The target is a MarR family transcriptional regulator from Paenibacillaceae.

Target sequence: METKEIVFRQLTAVIASAHQLHYEMLKDVPLDDLTPLQYEIMEFLWVKQPQTLSQISECKGISMPNTSREIKRLSELGFCQKLEDREDRRKQHIHLTELGEKRMSAVFDHMREHFYRRIRGIPEDKLGEVSAAMALLESTILRV

Starting minibinder: SDPEEPLKEFLRELIERVEEGDELAYGGYSIVRALLKVFGDEFDDEVKSLAEEFMRKVREARQ

Folding the sequences together gives this model.
Amino acid sequence: METKEIVFRQLTAVIASAHQLHYEMLKDVPLDDLTPLQYEIMEFLWVKQPQTLSQISECKGISMPNTSREIKRLSELGFCQKLEDREDRRKQHIHLTELGEKRMSAVFDHMREHFYRRIRGIPEDKLGEVSAAMALLESTILRV
Amino acid sequence: SDPEEPLKEFLRELIERVEEGDELAYGGYSIVRALLKVFGDEFDDEVKSLAEEFMRKVREARQ
């Protein structure tokens, strides 16, 4: 009974720590011509495209007018586009373009190199323990 | 000794970074929103209050 409570608390702490790690890896990545807000929209699309303006607005806490403006700017940069939904022709979905996908892949590559530097000093047997713990989490409480 | 203290510290750090103008911290909005939506009934009032404060500050900055 108390074990279930401990695991729940640990899960929320791990989620917070994982977010902090992601933030720190991102701080080292050159965003070039992207604002932090534009990067967040592109990252959201990269992970969860297609999305409507309303879905982006609600998930990221951005007003509808501001969301529409930033999507227009990203489209002008060639990173995303509005496409008609083939199943609902009145509904427009936002997708990354091929250029947008390539841009996000480059960001991910930088973050992955940061992660490798971070773990460089961890002994191989310790990394093996981490890998086994990740597999356990994925097969039990994180199973989708 | 508070089992939710790590989450409260995380939320306080997010609020502090938002107040300092660190726009990369705004990216926490999605995960905080998800935590409230999925687990909100299981959090104490302080966690919920901190989470709602952070989300409000982000929305105000992104109007």
């Amino acid at each position: 009974m108390e074990t279930k409570e401990i695991v729940f608390r640990q899960l929320t702490a791990v989620i917070a720590s994982a977010h902090q790690l992601h933030y720190e890896m991102l701080k080292d990545v050159p965003l070039d011509d992207l604002t932090p807000l534009q990067y967040e929209i592109m990252e959201f699309l990269w992970v969860k495209q297609p999305q409507t303006l309303s879905q982006i607005s609600e998930c990221k806490g951005i007003s509808m007018p501001n969301t529409s403006r930033e999507i227009k700017r990203l489209s002008e940069l060639g990173f995303c586009q509005k496409l008609e939904d083939r199943e609902d022709r009145r509904k427009q979905h936002i997708h990354l373009t091929e250029l947008g996908e390539k841009r996000m892949s480059a960001v991910f590559d930088h973050m992955r190199e940061h992660f490798y530097r971070r773990i460089r000093g961890i002994p191989e047997d310790k990394l093996g323990e981490v890998s086994a713990a990740m597999a356990l989490l994925e097969s039990t409480i994180l199973r989708v | 000794s508070d089992p939710e203290e790590p989450l409260k510290e995380f939320l306080r750090e997010l609020i502090e970074r938002v107040e300092e103008g660190d726009e990369l911290a705004y990216g926490g909005y999605s995960i905080v929103r998800a935590l409230l939506k999925v687990f909100g009934d299981e959090f104490d009032d302080e966690v919920k209050s901190l989470a709602e404060e952070f989300m409000r500050k982000v929305r105000e900055a992104r109007q």

Every structure and binding outcome here was computed rather than measured.

The first mutant, with phenylalanine in place of the binder's Arg33 and methionine in place of Glu42, was predicted to bind less avidly than the start, which remained the working design. On helix 2, Phe33 traded a salt bridge with target Glu58 for packing against Glu58 and Cys59, while Met42 stayed against target Phe8. The lost charge pair may have mattered, though binder Arg62 also lost a backbone hydrogen bond.

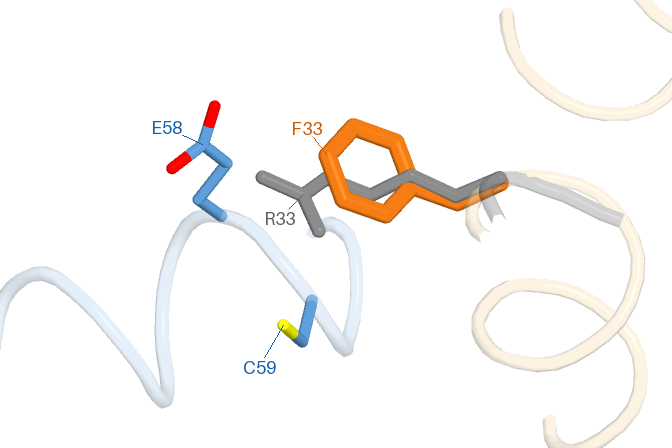
Phenylalanine (orange) in place of Arg33 (gray), with target Glu58 and Cys59 (blue). The close-ups each come from a single predicted structure, whose polar contacts are dashed; the text follows the consensus of the predictions, so the two can differ.

The next mutant combined aspartate in place of Glu4, threonine in place of Arg33, lysine in place of Glu42 and asparagine in place of Arg62. It was dropped for weaker predicted binding. No reliable pose emerged, but three of the replaced residues had formed salt bridges, to target Arg9, Glu58 and Glu40.

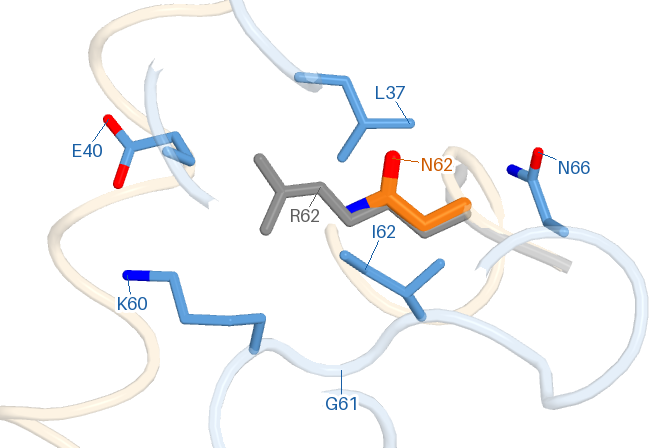
Asparagine in place of Arg62, with target Leu37, Glu40 and Lys60.

With leucine in place of Val58 on helix 3, computed affinity declined. Valine had only grazed target Lys60 and Gly61, and the mutant could not be placed reliably, so the contacts left the decline unexplained.

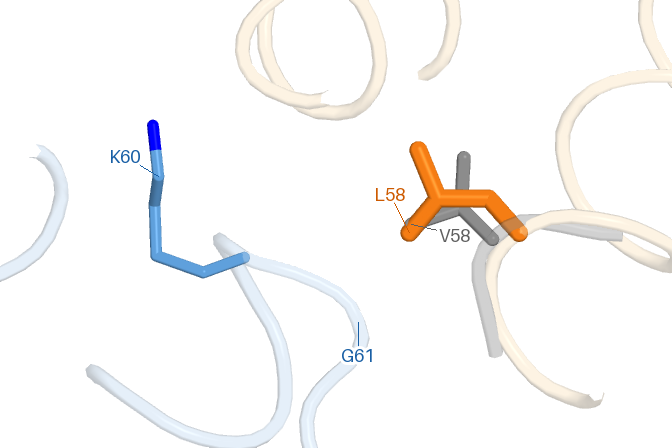
Leucine in place of Val58, with target Lys60 and Gly61.

With tyrosine in place of Leu24 on helix 2, predicted affinity was about the same. The ring kept leucine's contacts with target Tyr23, Leu26, Lys27 and Pro36 and reached Leu31, while binder Asp22 gained a salt bridge to target Lys27. The added contacts brought no clear benefit, and leucine stayed.

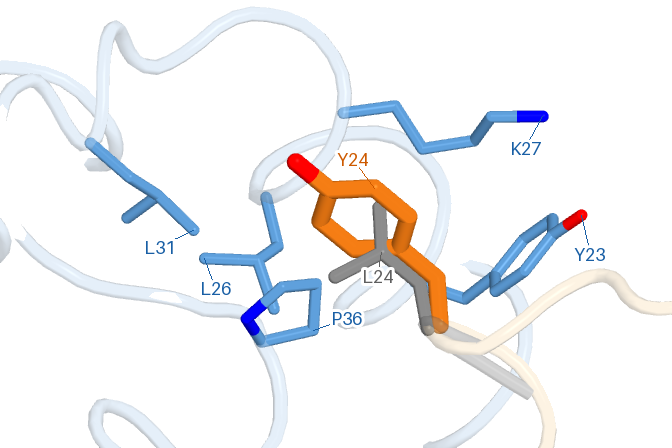
Tyrosine in place of Leu24, with target Tyr23, Leu31 and Pro36.

Modelling put glutamine in place of Tyr29 far below the working design. This helix 2 tyrosine had lain against target Cys59, Lys60 and Gly61, where a helix gives way to a loop. The mutant's pose was uncertain, but a flexible amide probably could not replace that broad ring.

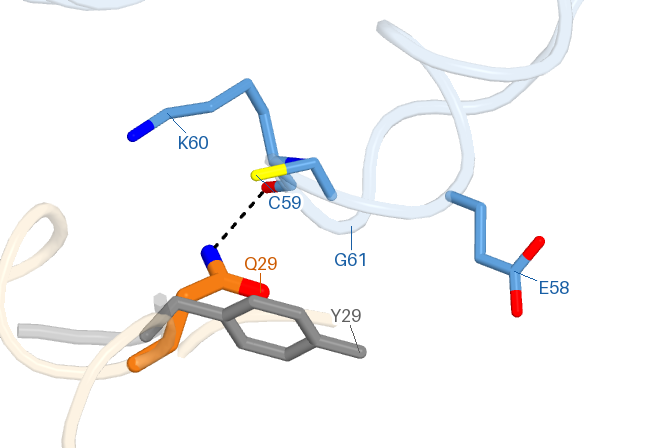
Glutamine in place of Tyr29, with target Glu58 through Gly61.

With histidine in place of both Phe10 and Phe43, the modelled complex was less stable. On helix 1, His10 still touched target Ala16 and His19, adding Gln20 and a hydrogen bond to His19. In the binder's loop, His43 let go of target Phe8 and Thr12. Lost hydrophobic packing may have outweighed the new bond, though neither mutation was tested alone.

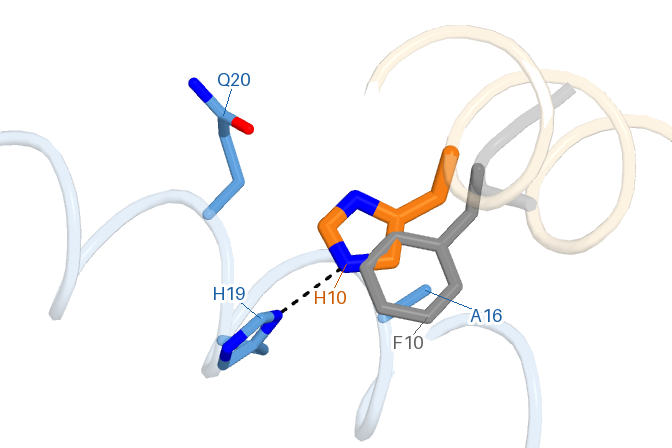
Histidine in place of Phe10, with target Ala16, His19 and Gln20.

A binder with valine in place of Arg17, tyrosine in place of Phe43, glycine in place of Arg59 and leucine in place of Arg62 was expected to bind far less avidly. It had no dependable pose. Possible causes included losing Arg17's hydrogen bond to target Gln20, losing Arg62's salt bridge to target Glu40, and loosening helix 3 with glycine.

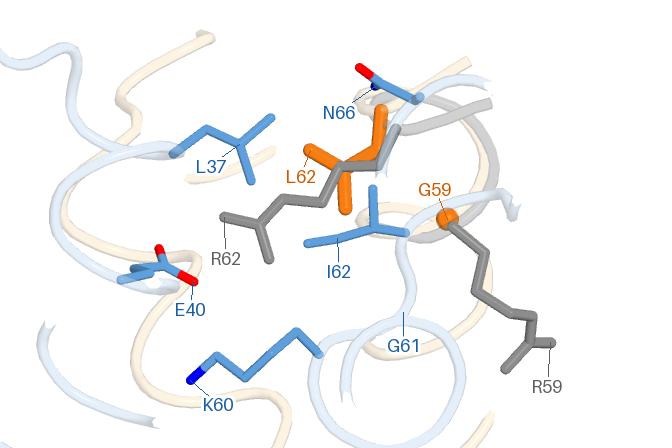
Leucine in place of Arg62 and glycine in place of Arg59, laid onto the earlier pose, with target Glu40 and Gly61.

Valine in place of Leu35 was set aside, as predicted binding worsened. Leucine had reached from helix 2 to target Ile15, and valine was apparently too short to do so. Binder Ile31 also lost that contact, and new packing by binder Pro6 and Leu7 did not make up the difference.

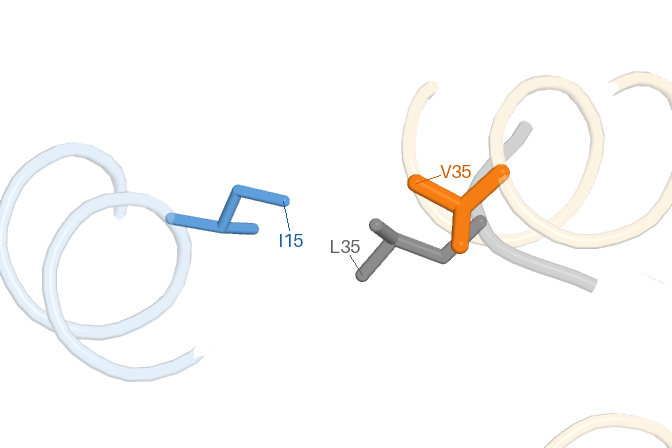
Valine in place of Leu35, with target Ile15.

With phenylalanine in place of Tyr26 and arginine in place of Tyr29, computed affinity fell steeply, and no convincing pose was found. Tyr26 had only brushed target Glu40, so losing the Tyr29 ring from target Cys59 through Gly61 seemed the likelier cause, in line with the glutamine mutant.

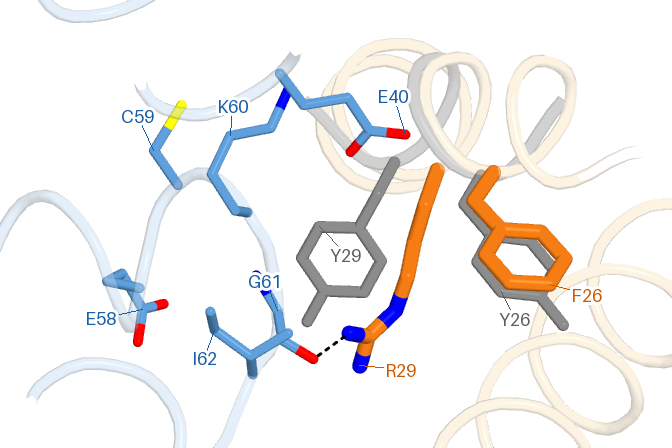
Arginine in place of Tyr29 and phenylalanine in place of Tyr26, with target Glu40 and Glu58 through Ile62.

Another mutant carried alanine in place of Pro3, valine in place of Ile31, methionine in place of Glu42 and leucine in place of Phe43. Its predicted affinity was higher, and it became the working design. Ala3 and Met42 preserved contacts with target Arg9 and Phe8, respectively. Val31 kept target His19 but lost Ile15, and Leu43 only skimmed target Phe8. Elsewhere, binder Phe39 gained target Leu11, while binder Glu4 lost its salt bridge. The hydrophobic side chains may have fitted together better, but no single mutation could be credited.

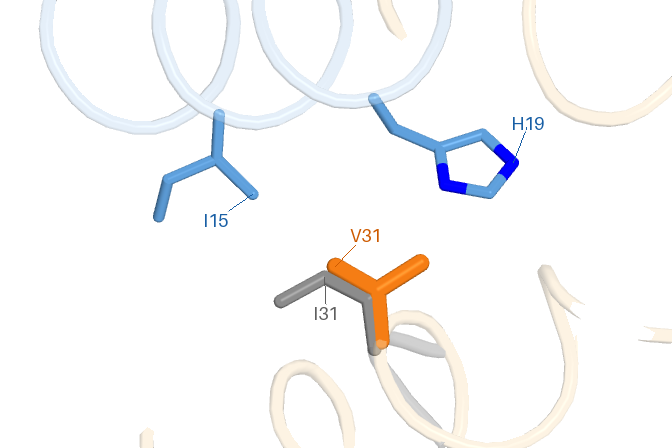
Valine in place of Ile31, with target Ile15 and His19.

The calculations ranked asparagine in place of Glu4 above the working design, and it was carried forward. Near the start of helix 1, glutamate had by now only grazed target Arg9, and asparagine just brushed target Phe8. Binder Ala3 also lost its packing on target Arg9, so the contacts did not explain the gain.

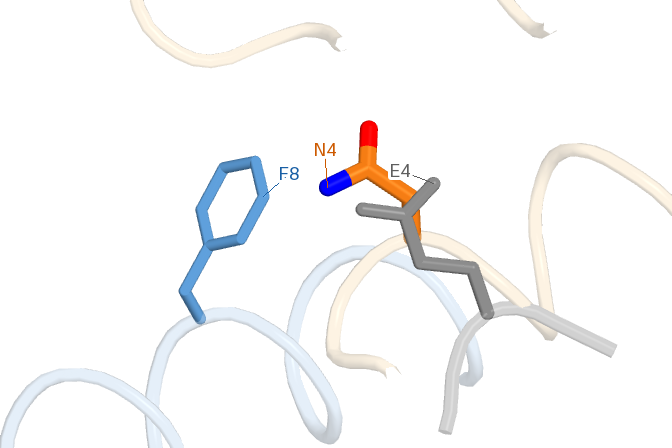
Asparagine in place of Glu4, with target Phe8.

With lysine in place of Leu14 and glutamate in place of Arg62, the complex was predicted to be far less stable. The pose was unresolved, but glutamate would be expected to repel target Glu40, arginine's former partner. Lysine also put a charge where leucine had lightly touched target His19.

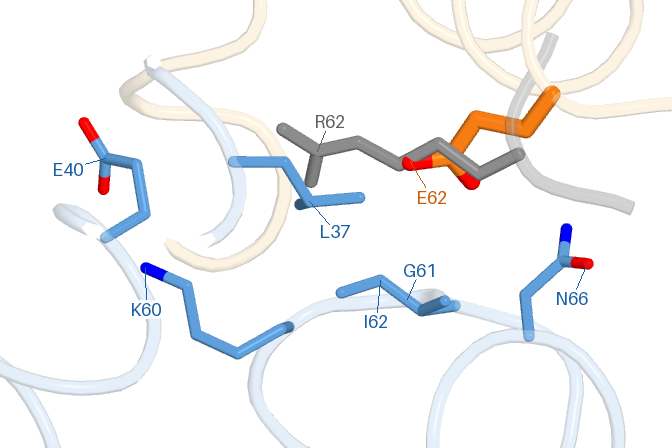
Glutamate in place of Arg62, with target Leu37, Glu40 and Lys60.

The binder with histidine in place of Tyr29 and threonine in place of Arg62 was predicted to bind far less avidly. Both new residues hydrogen-bonded to the target backbone, His29 at Cys59 and Gly61, and Thr62 at Gly61. These bonds apparently could not offset losing the salt bridge to target Glu40 and the packing against target Leu37, Cys59 and Ile62. Binder Gly27 and Ser30 lost hydrogen bonds too.

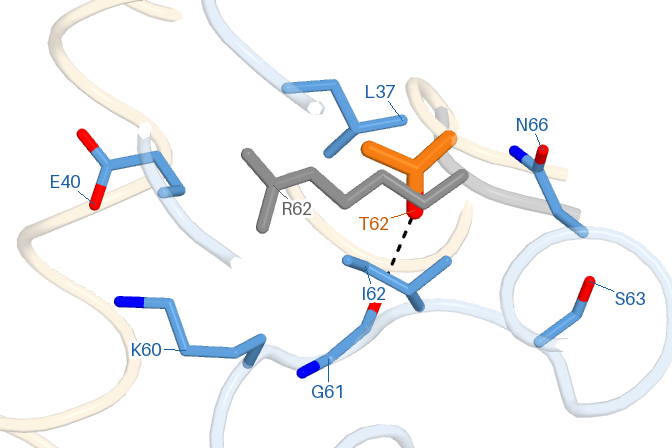
Threonine in place of Arg62, with target Glu40, Gly61 and Asn66.

The mutant with aspartate in place of Glu23 and proline in place of Leu24 was discarded for much weaker predicted binding. Asp23 still rested on target Pro36, but Pro24 gave up leucine's packing against target Tyr23, Leu26, Lys27 and Pro36. Uncovering that largely hydrophobic patch was probably the main cost.

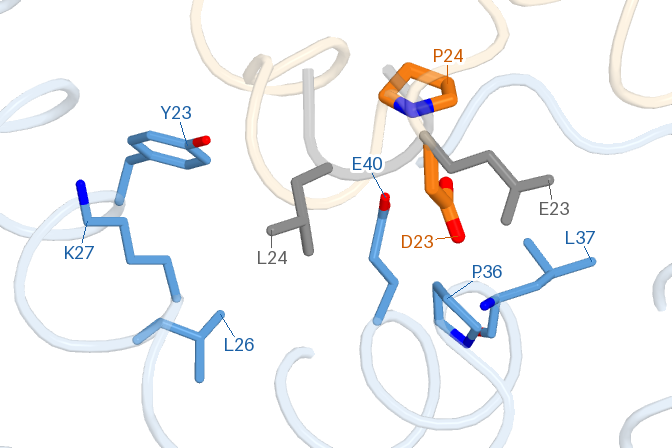
Proline in place of Leu24 and aspartate in place of Glu23, with target Tyr23, Pro36 and Glu40.

With tryptophan in place of Leu24 and methionine in place of Leu43, computed affinity improved, and both were kept. Trp24 lost target Lys27 but held Tyr23, Leu26 and Pro36 and extended to Leu31 and Tyr39. Met43, like leucine, hardly touched target Phe8. The large indole was thus the more plausible contributor, though it was not tested alone.

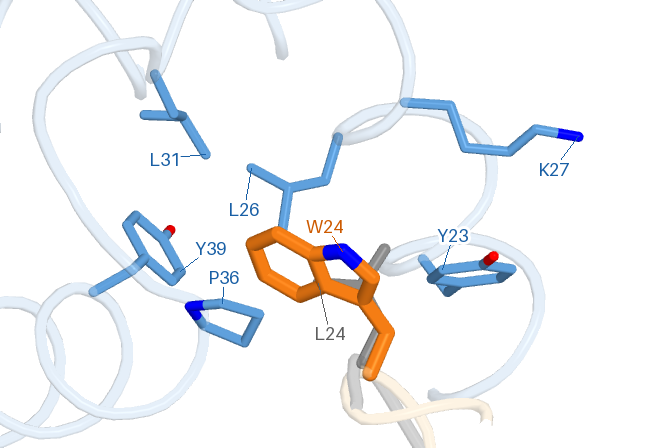
Tryptophan in place of Leu24, with target Tyr23, Leu31, Pro36 and Tyr39.

With lysine in place of Arg17 on helix 1, predicted affinity was essentially unchanged, so arginine stayed. Both long, basic side chains lay against target Tyr23. Lysine added a hydrogen bond to target Gln20, perhaps worth little in competition with water.

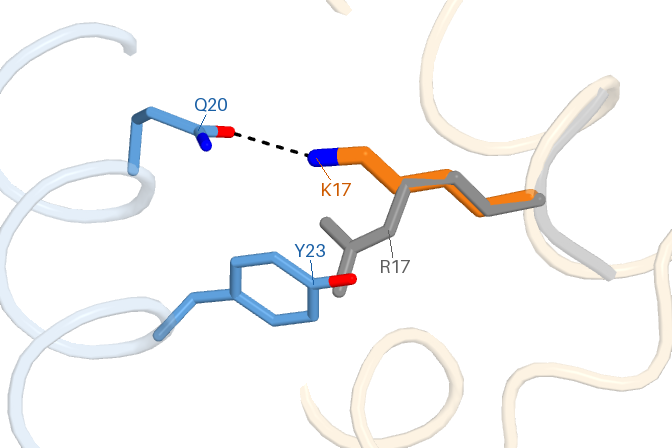
Lysine in place of Arg17, with target Gln20 and Tyr23.

Modelling put the mutant with arginine in place of Lys8 and serine in place of Gln63 above the working design, and both mutations were adopted. Neither residue at binder position 8 made steady contact. The terminal serine, like glutamine, only grazed target Ser63 and Asn66, leaving the improvement unexplained.

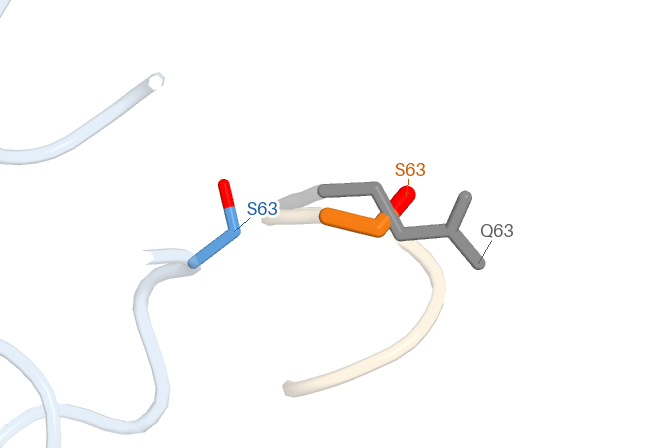
Serine in place of the binder's Gln63, with target Ser63.

That mutant was the best overall, predicted to bind far better than the start: SDANEPLREFLRELIERVEEGDEWAYGGYSVVRALLKVFGDMMDDEVKSLAEEFMRKVREARS

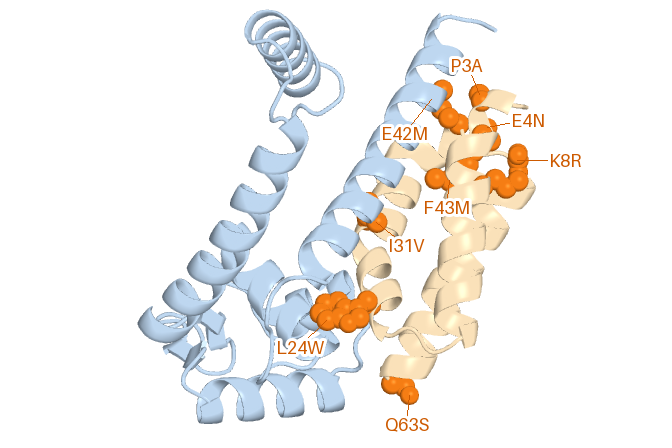
The final complex, with the target pale blue, the binder pale orange and side chains that differ from the start as orange spheres.

The predictions favored a binder with Tyr29 against target Cys59 through Gly61, and with Arg62 pairing with target Glu40 while gripping the nearby loop. Every mutant that replaced either fared worse, although Arg62 was never changed alone. Position 24 suited a bulky hydrophobic side chain, with tryptophan spanning target Tyr23, Leu31, Pro36 and Tyr39 in the best design. Along the target's first helix, the favored contacts were nonpolar: binder Phe10 on Ala16 and His19, binder Leu35 on Ile15, and binder Phe39 and Met42 around Phe8. The predictions argued against shortening Leu35 or enlarging Val58 and, from combined mutations only, against proline at 24, histidines at 10 and 43, and removing Arg33. Extra hydrogen bonds did not rescue mutants that gave up packing or charge pairing.